Fitting a minibinder to a charged helical surface

How does a small protein grip a surface that mixes charged and greasy side chains? Charges need partners to repay the cost of leaving water, while nonpolar patches need a close fit. That is the problem posed by this helical site on a nucleotide modification associated domain-containing protein from Intestinibacter. The structures here are models, so read every effect on binding as a prediction, not a measurement.

The target sequence: MEDRKVTFYDIVNKCIEIYERKNKDYGNSATKTYEQFGDISYATRINDKINRINSLITTNKQEVKDESLNDTIMDLANYAILWLVDRKNNSK

The starting binder, 86 residues long: MLVKAWIQKEPALTDDPSLEEVTVYFQLLDSDEPKPGGAGDYKDGEVTDFTEMSEPEVTLEDLAAAGVDFDDVNPDITTVEVEVED

This is the structural model for those sequences.
Amino acid sequence: MEDRKVTFYDIVNKCIEIYERKNKDYGNSATKTYEQFGDISYATRINDKINRINSLITTNKQEVKDESLNDTIMDLANYAILWLVDRKNNSK
Amino acid sequence: MLVKAWIQKEPALTDDPSLEEVTVYFQLLDSDEPKPGGAGDYKDGEVTDFTEMSEPEVTLEDLAAAGVDFDDVNPDITTVEVEVED
Repeated sequence: MEDRKVTFYDIVNKCIEIYERKNKDYGNSATKTYEQFGDISYATRINDKINRINSLITTNKQEVKDESLNDTIMDLANYAILWLVDRKNNSK
Repeated sequence: MLVKAWIQKEPALTDDPSLEEVTVYFQLLDSDEPKPGGAGDYKDGEVTDFTEMSEPEVTLEDLAAAGVDFDDVNPDITTVEVEVED
């Protein structure tokens, strides 16, 4: 079985898939939080992801969860994209 | 000291449909500037990996003493006044 190499587009398409699932379940709750708190809403979420990433990569006790680290990185990427979307829609 | 806090729980942006995220923001009562309070995960009825992000710290113990039950929190933001250590 031959799997092709993962591309930038493959990851971006995954981000879109996750975003659409979240929007389906809860609407635009991240944007509502941004409307109330501004940049600190996304900064708070991203800071949490960075703390979790640092914890996962510094733990020697390894039961690897490459999936857990990958999931956290994807979560961070999606919030960063949404942050830019909301900033552009709410400022000049 | 007493602060005004906002608590939110929403689905995580991951493939795990049962994983949710908790975020907390707070504001000193004499301030109009909210601060990041903290964030963590919620799964199986439990908040885990909660990290406080500002001084004064708003801890899970402080929130519980103020009557917050994360089973009842939803995507709509819940507002509560919370006693915290300064």

Mutations are always in the binder. Each variant is built on and compared with the reference, the best design so far.

What is your call on M53->Q/P75->S: keep, cut or indifferent? Keep; predicted binding improves, and this becomes the reference. Binder M53 merely rests against target T44, N47 and D48, whereas glutamine hydrogen-bonds to N47 and the T44 backbone. At binder position 75, serine trades proline's contact with target Y26 for a graze of S29. The new hydrogen bonds plausibly help, though neither mutation is tested alone.

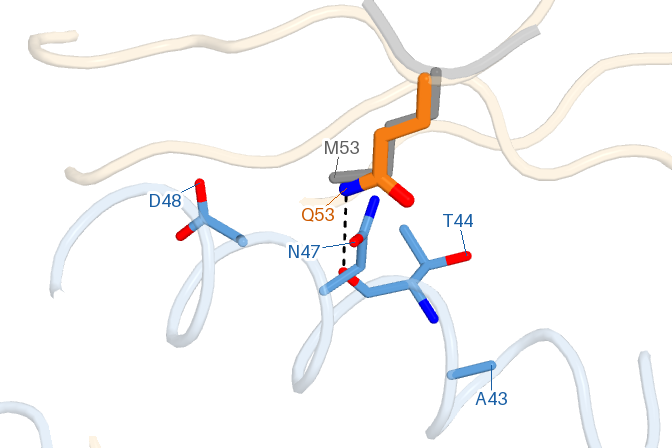
M53->Q beside target T44, N47 and D48, with the old side chain gray, the new one orange and target residues blue. The close-ups each come from a single predicted structure, whose polar contacts are dashed; the text counts only contacts that most of the models share.

Before P36->I/S75->N/I77->H goes on the order sheet, does it hurt binding? Yes, predicted binding suffers badly, and no reliable complex emerges. Binder P36 sits against target I40 and T44, while the other two positions only brush the target. Losing that compact proline may spoil the fit, but the three mutations cannot be separated.

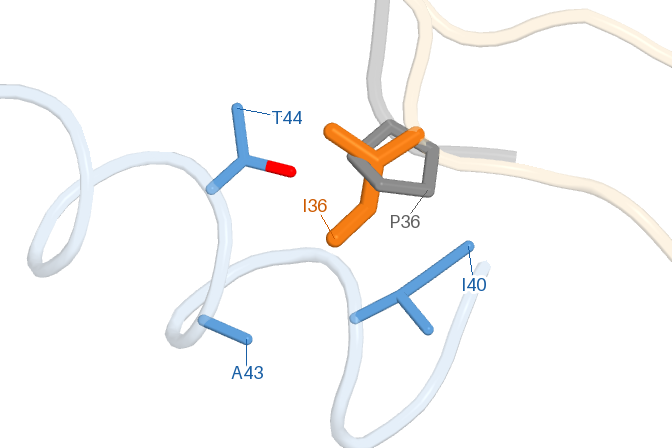
P36->I with target I40, A43 and T44.

Would G40->D/D49->Y tighten or loosen the grip? Loosen it greatly, the model predicts, leaving the binder's placement uncertain. Binder G40 lies at the edge of target D48, and binder D49 near target D48 and R52. Replacing glycine could crowd the strand and bring like charges together, while tyrosine removes an acid near the arginine.

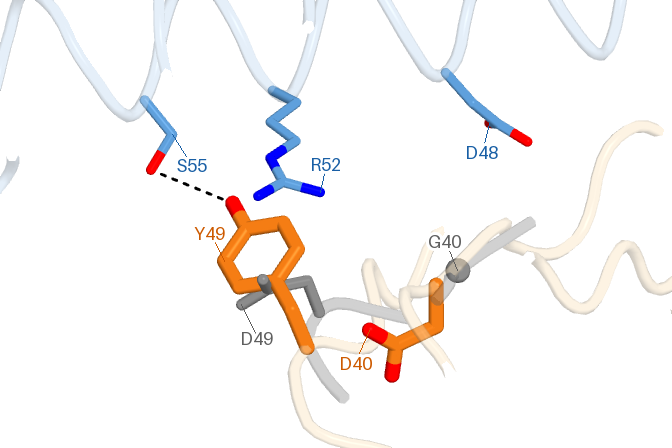
G40->D/D49->Y with target D48, R52 and S55.

Does P11->V/L13->W/Y25->T hurt binding? Yes, predicted binding falls sharply, with no trustworthy arrangement. In the reference, binder P11 touches target Y26, binder L13 nestles among target I18, K22, N78 and Y79, and binder Y25 covers target T33, F37, I40, S41 and T44. Tryptophan may overfill the leucine's space, and threonine is probably too small to replace the ring.

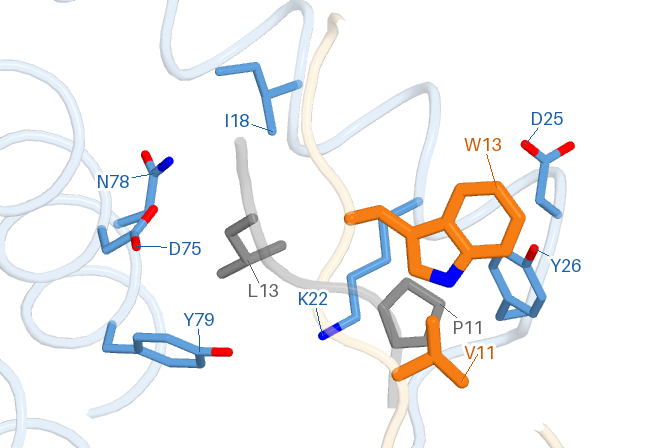
P11->V/L13->W, overlaid on the reference pose, with target I18, K22, Y26, N78 and Y79.

Keep, cut or indifferent for W6->F/D15->E/D62->A? Indifferent; predicted binding is flat, so the reference stands. Either ring at binder position 6 leans on target F37. Binder E15 retains aspartate's salt bridge to target K14 and loses the one to R21, but adds packing on K14 and I18, perhaps an even trade. Binder position 62 makes no lasting contact.

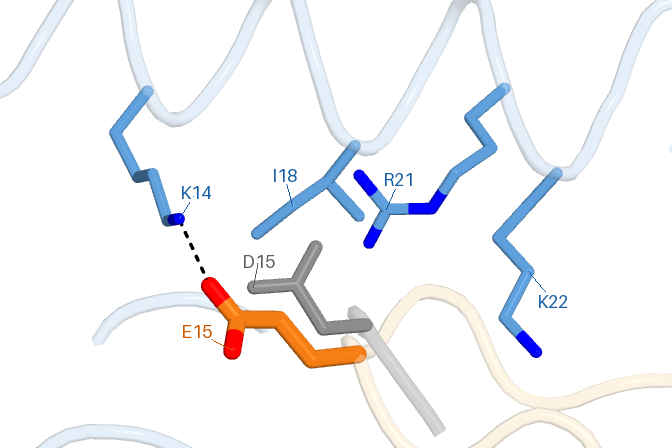
D15->E with target K14, I18, R21 and K22.

Before ordering E21->I/A39->S, should we expect it to hurt? Yes, predicted binding suffers. Binder E21, on the second strand, forms a salt bridge with target K49 and a hydrogen bond with Y79, and isoleucine can make neither. Binder S39 gains a hydrogen bond to target D48, but binder D41 loses its bridge to target R52. The lost charge pairs probably outweigh the gains.

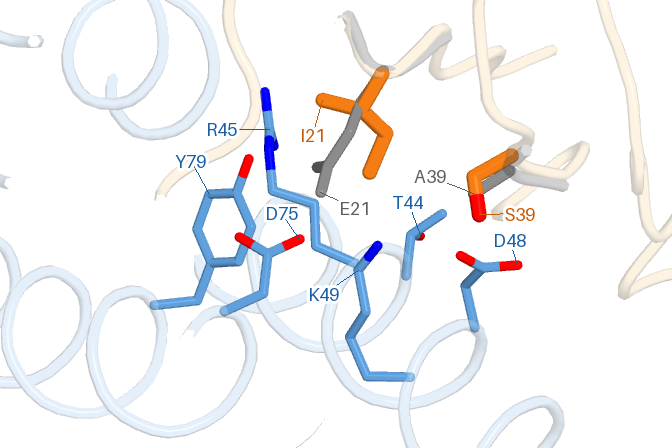
E21->I/A39->S with target R45, D48, K49 and Y79.

Would W6->H/Y25->T make the grip tighter or looser? Much looser in the prediction, which finds no convincing docked position. Both original binder rings lie against target F37, and their replacements are smaller and more polar. This second collapse involving Y25->T suggests that the patch needs a broad ring, although threonine is never tried alone.

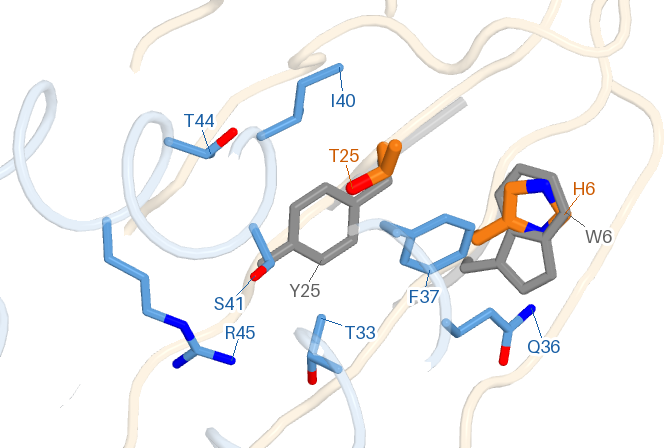
W6->H/Y25->T with target T33, F37, I40 and T44.

Does W6->F/D15->E/D72->E harm binding? No, predicted binding is essentially unchanged, and the reference stays. Binder F6 again meets target F37, and binder E15 this time bridges both target K14 and R21, as aspartate does. Binder position 72 has no steady partner. The basic pair seems to accept either length of acid.

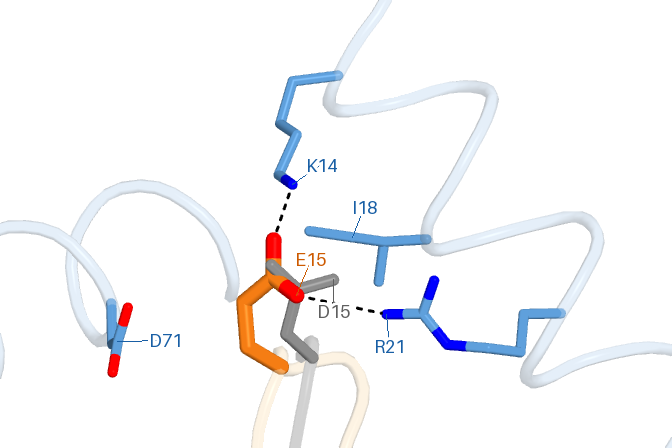
D15->E with target K14, I18 and R21.

What is your call on W6->F/Y25->F/L29->P? Keep; predicted binding improves, giving a new reference. Binder F25 covers the same target patch as tyrosine, giving up the hydrogen bond to the S41 backbone, and binder T23 now reaches target T44. The hydroxyl may not repay the cost of leaving water. W6->F has appeared in neutral variants, which points toward Y25->F or L29->P, the latter in a loop with no steady target contact.

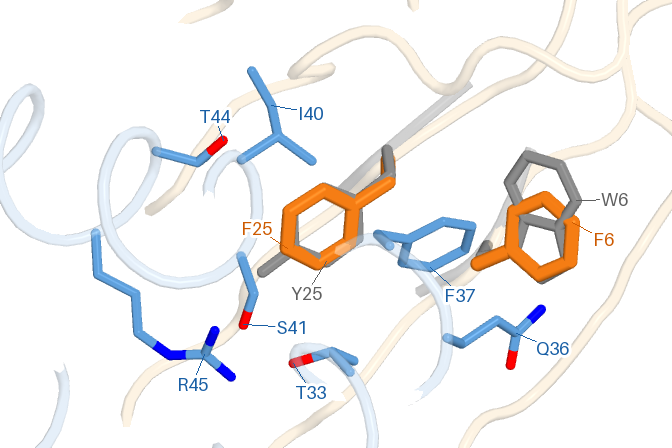
W6->F/Y25->F with target T33, F37, I40, S41 and T44.

If E21->L/Q53->K goes on the order sheet, does binding pay a price? Yes, it is predicted to weaken. Binder L21 packs against target R45 and Y79 but forfeits glutamate's bonds to K49 and Y79. Binder K53 only skims the target, losing glutamine's hydrogen bonds to T44 and N47. Either loss could explain the result.

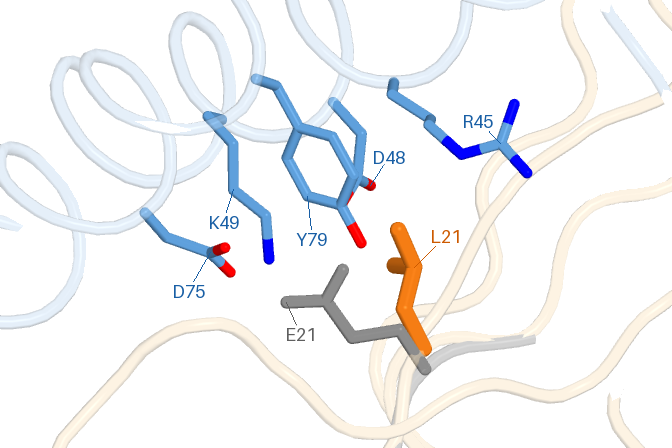
E21->L with target R45, K49, D75 and Y79.

Would T14->N/F25->Y tighten or loosen the hold? Loosen it, as modelled. Binder N14 adds a hydrogen bond to target D75 but gives up threonine's packing on D71. Binder Y25 regains its bond to the target S41 backbone, while binder T23 and P36 lose contact with target T44 and I40, respectively. Extra hydrogen bonds apparently need not compensate for poorer packing.

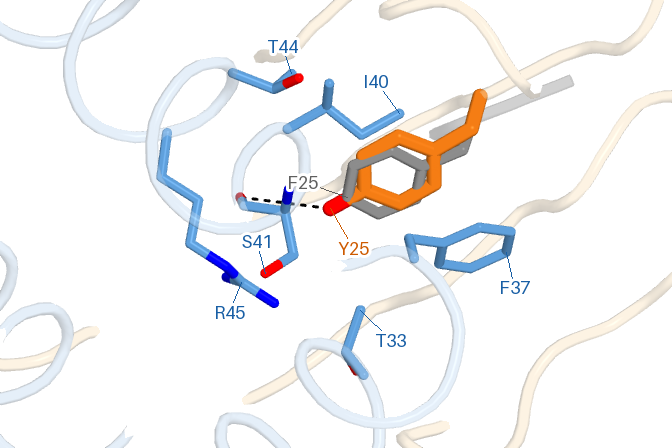
F25->Y with target F37, I40, S41 and T44.

Does E21->I/Q53->D hurt binding? Yes, the prediction is weaker. Binder I21 again lacks the bonds to target K49 and Y79. Binder D53 keeps a hydrogen bond to target N47 but loses the one to the T44 backbone, plausibly because aspartate is shorter and has no amide to donate it.

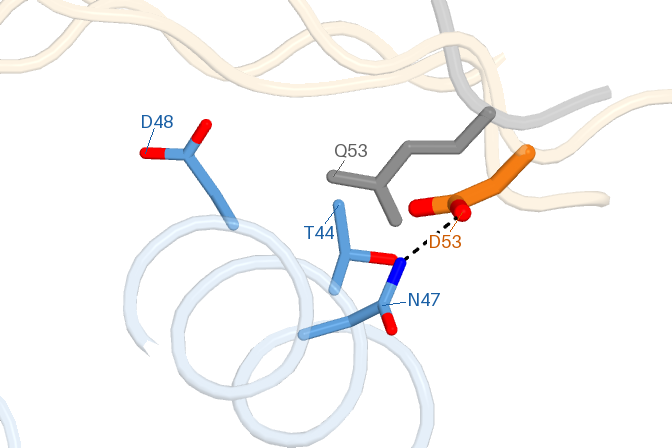
Q53->D with target T44, N47 and D48.

Is D15->T/A39->R one to keep, cut or shrug at? Cut; predicted binding worsens. Threonine at binder position 15 abandons the salt bridges to target K14 and R21. Binder R39 pairs with target D48, but also brings positive charge close to R45 and K49. Those neighbors may cancel the benefit of the new bridge.

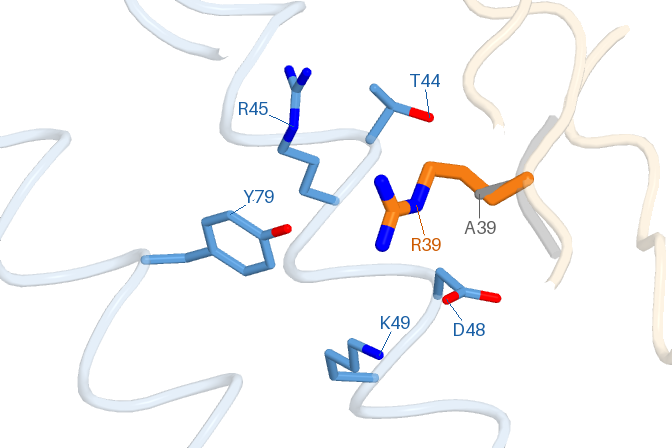
A39->R with target T44, R45, D48 and K49.

Before we order D15->E/Q53->P, does it damage binding? Yes, predicted binding suffers greatly. Binder E15 still bridges target K14 and R21, whereas binder P53 loses all steady contact, including the bonds to target T44 and N47. Since D15->E appears in two neutral variants, proline is the likelier cause, perhaps also by distorting its loop.

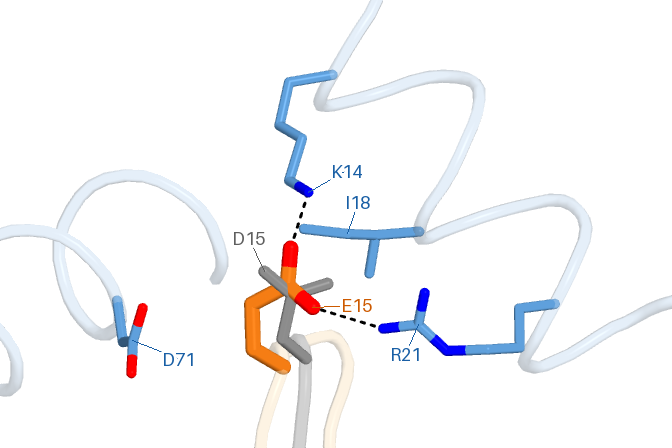
D15->E with target K14, I18 and R21.

Would Q8->T/P17->D/F25->Y strengthen or slacken the grip? Slacken it, by prediction. Binder Q8 hydrogen-bonds to target R45 and the S29 backbone, which threonine seems too short to do. Binder D17 gains salt bridges to target R21 and K22, and tyrosine at binder position 25 recovers its bond to target S41 but loses contact with T33. The gains appear too small to cover the losses.

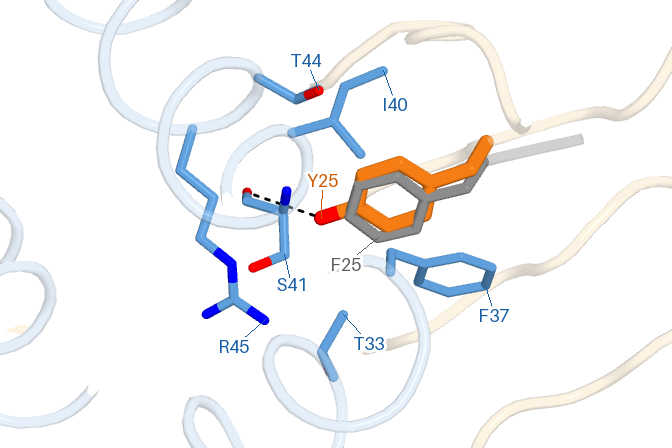
F25->Y with target T33, F37, I40 and S41.

Does A12->Q/G40->K hurt binding? Yes, severely in the model, which cannot settle on a bound arrangement. Binder A12 bonds through its backbone to target K22, and binder G40 sits near target D48. Variants with either charge at position 40 have now collapsed, hinting at a need for glycine's small size or flexibility, though both carry a second mutation.

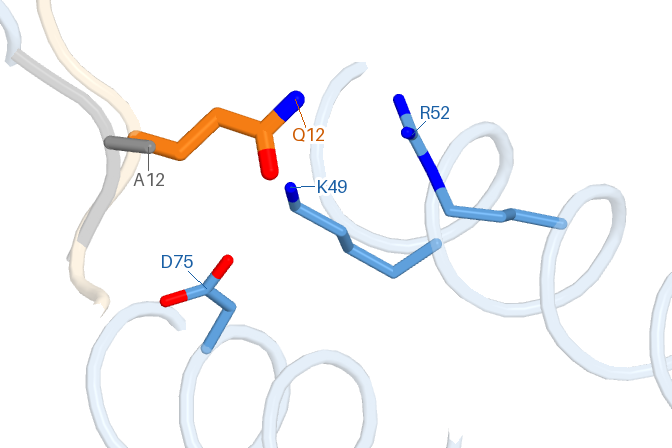
A12->Q with target K49, R52 and D75.

Keep, cut or indifferent for A5->V/S18->D? Keep; predicted binding improves, and the reference advances. Neither binder position touches the target steadily, before or after, although binder Q8 regains a hydrogen bond to target T33. Valine suits strands and may steady the fold, but the contacts do not really explain the gain.

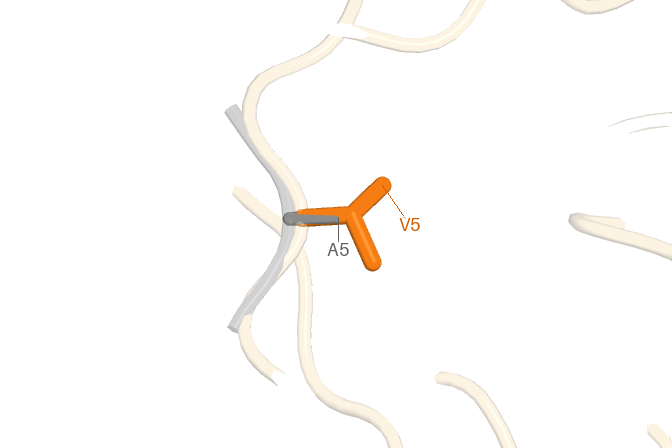
A5->V, with no target residue near enough to be drawn.

Before E10->L/L19->K joins the order sheet, does it hurt binding? Yes, predicted binding suffers. Binder E10 forms a salt bridge with target R45 and a hydrogen bond with S29; leucine offers only packing on A30. Binder K19 places a positive charge near target R52, where leucine had no steady contact. Both changes plausibly worsen the charge match.

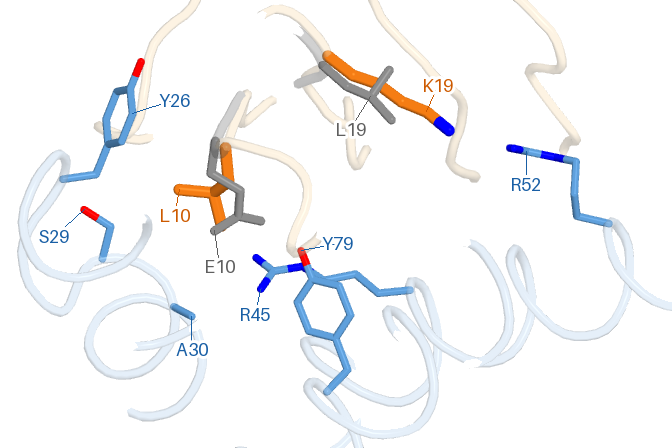
E10->L/L19->K with target S29, A30, R45 and R52.

The best design overall carries A5->V/W6->F/S18->D/Y25->F/L29->P/M53->Q/P75->S. It is predicted to bind far better than the start, with a confidently modelled interface.

Its sequence: MLVKVFIQKEPALTDDPDLEEVTVFFQLPDSDEPKPGGAGDYKDGEVTDFTEQSEPEVTLEDLAAAGVDFDDVNSDITTVEVEVED

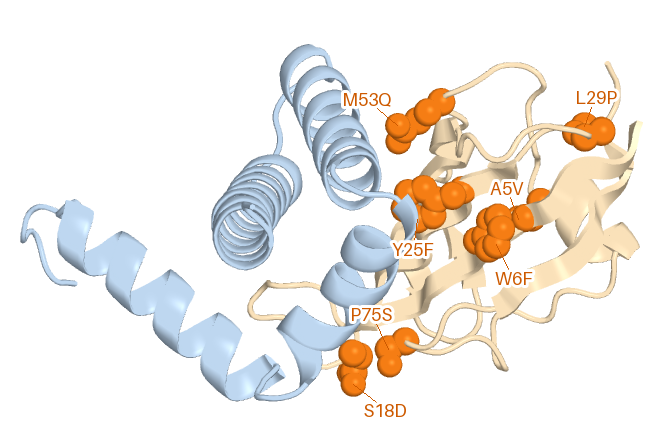
The final complex, with the target pale blue, the binder pale orange and side chains that differ from the start as orange spheres.

So what does this target want? The predictions favor nonpolar cover for target F37, I40 and T44: an aromatic ring at binder position 6, phenylalanine at 25 and proline at 36. Binder L13 fills a second spot beside target N78 and Y79. Around these, they favor binder acids facing target bases: E10 for R45, aspartate or glutamate at 15 for K14 and R21, E21 for K49, and D41 for R52. Glutamines at binder positions 8 and 53 supply hydrogen bonds, the first to target S29, T33 and R45, the second to T44 and N47.

The predictions disfavor replacing the acids at binder positions 10, 15 and 21 with uncharged side chains, shrinking the ring at 25, enlarging L13 or G40, putting proline at 53, and adding positive charge near target R45, K49 or R52. Because the mutations come in groups, each of these preferences remains an inference.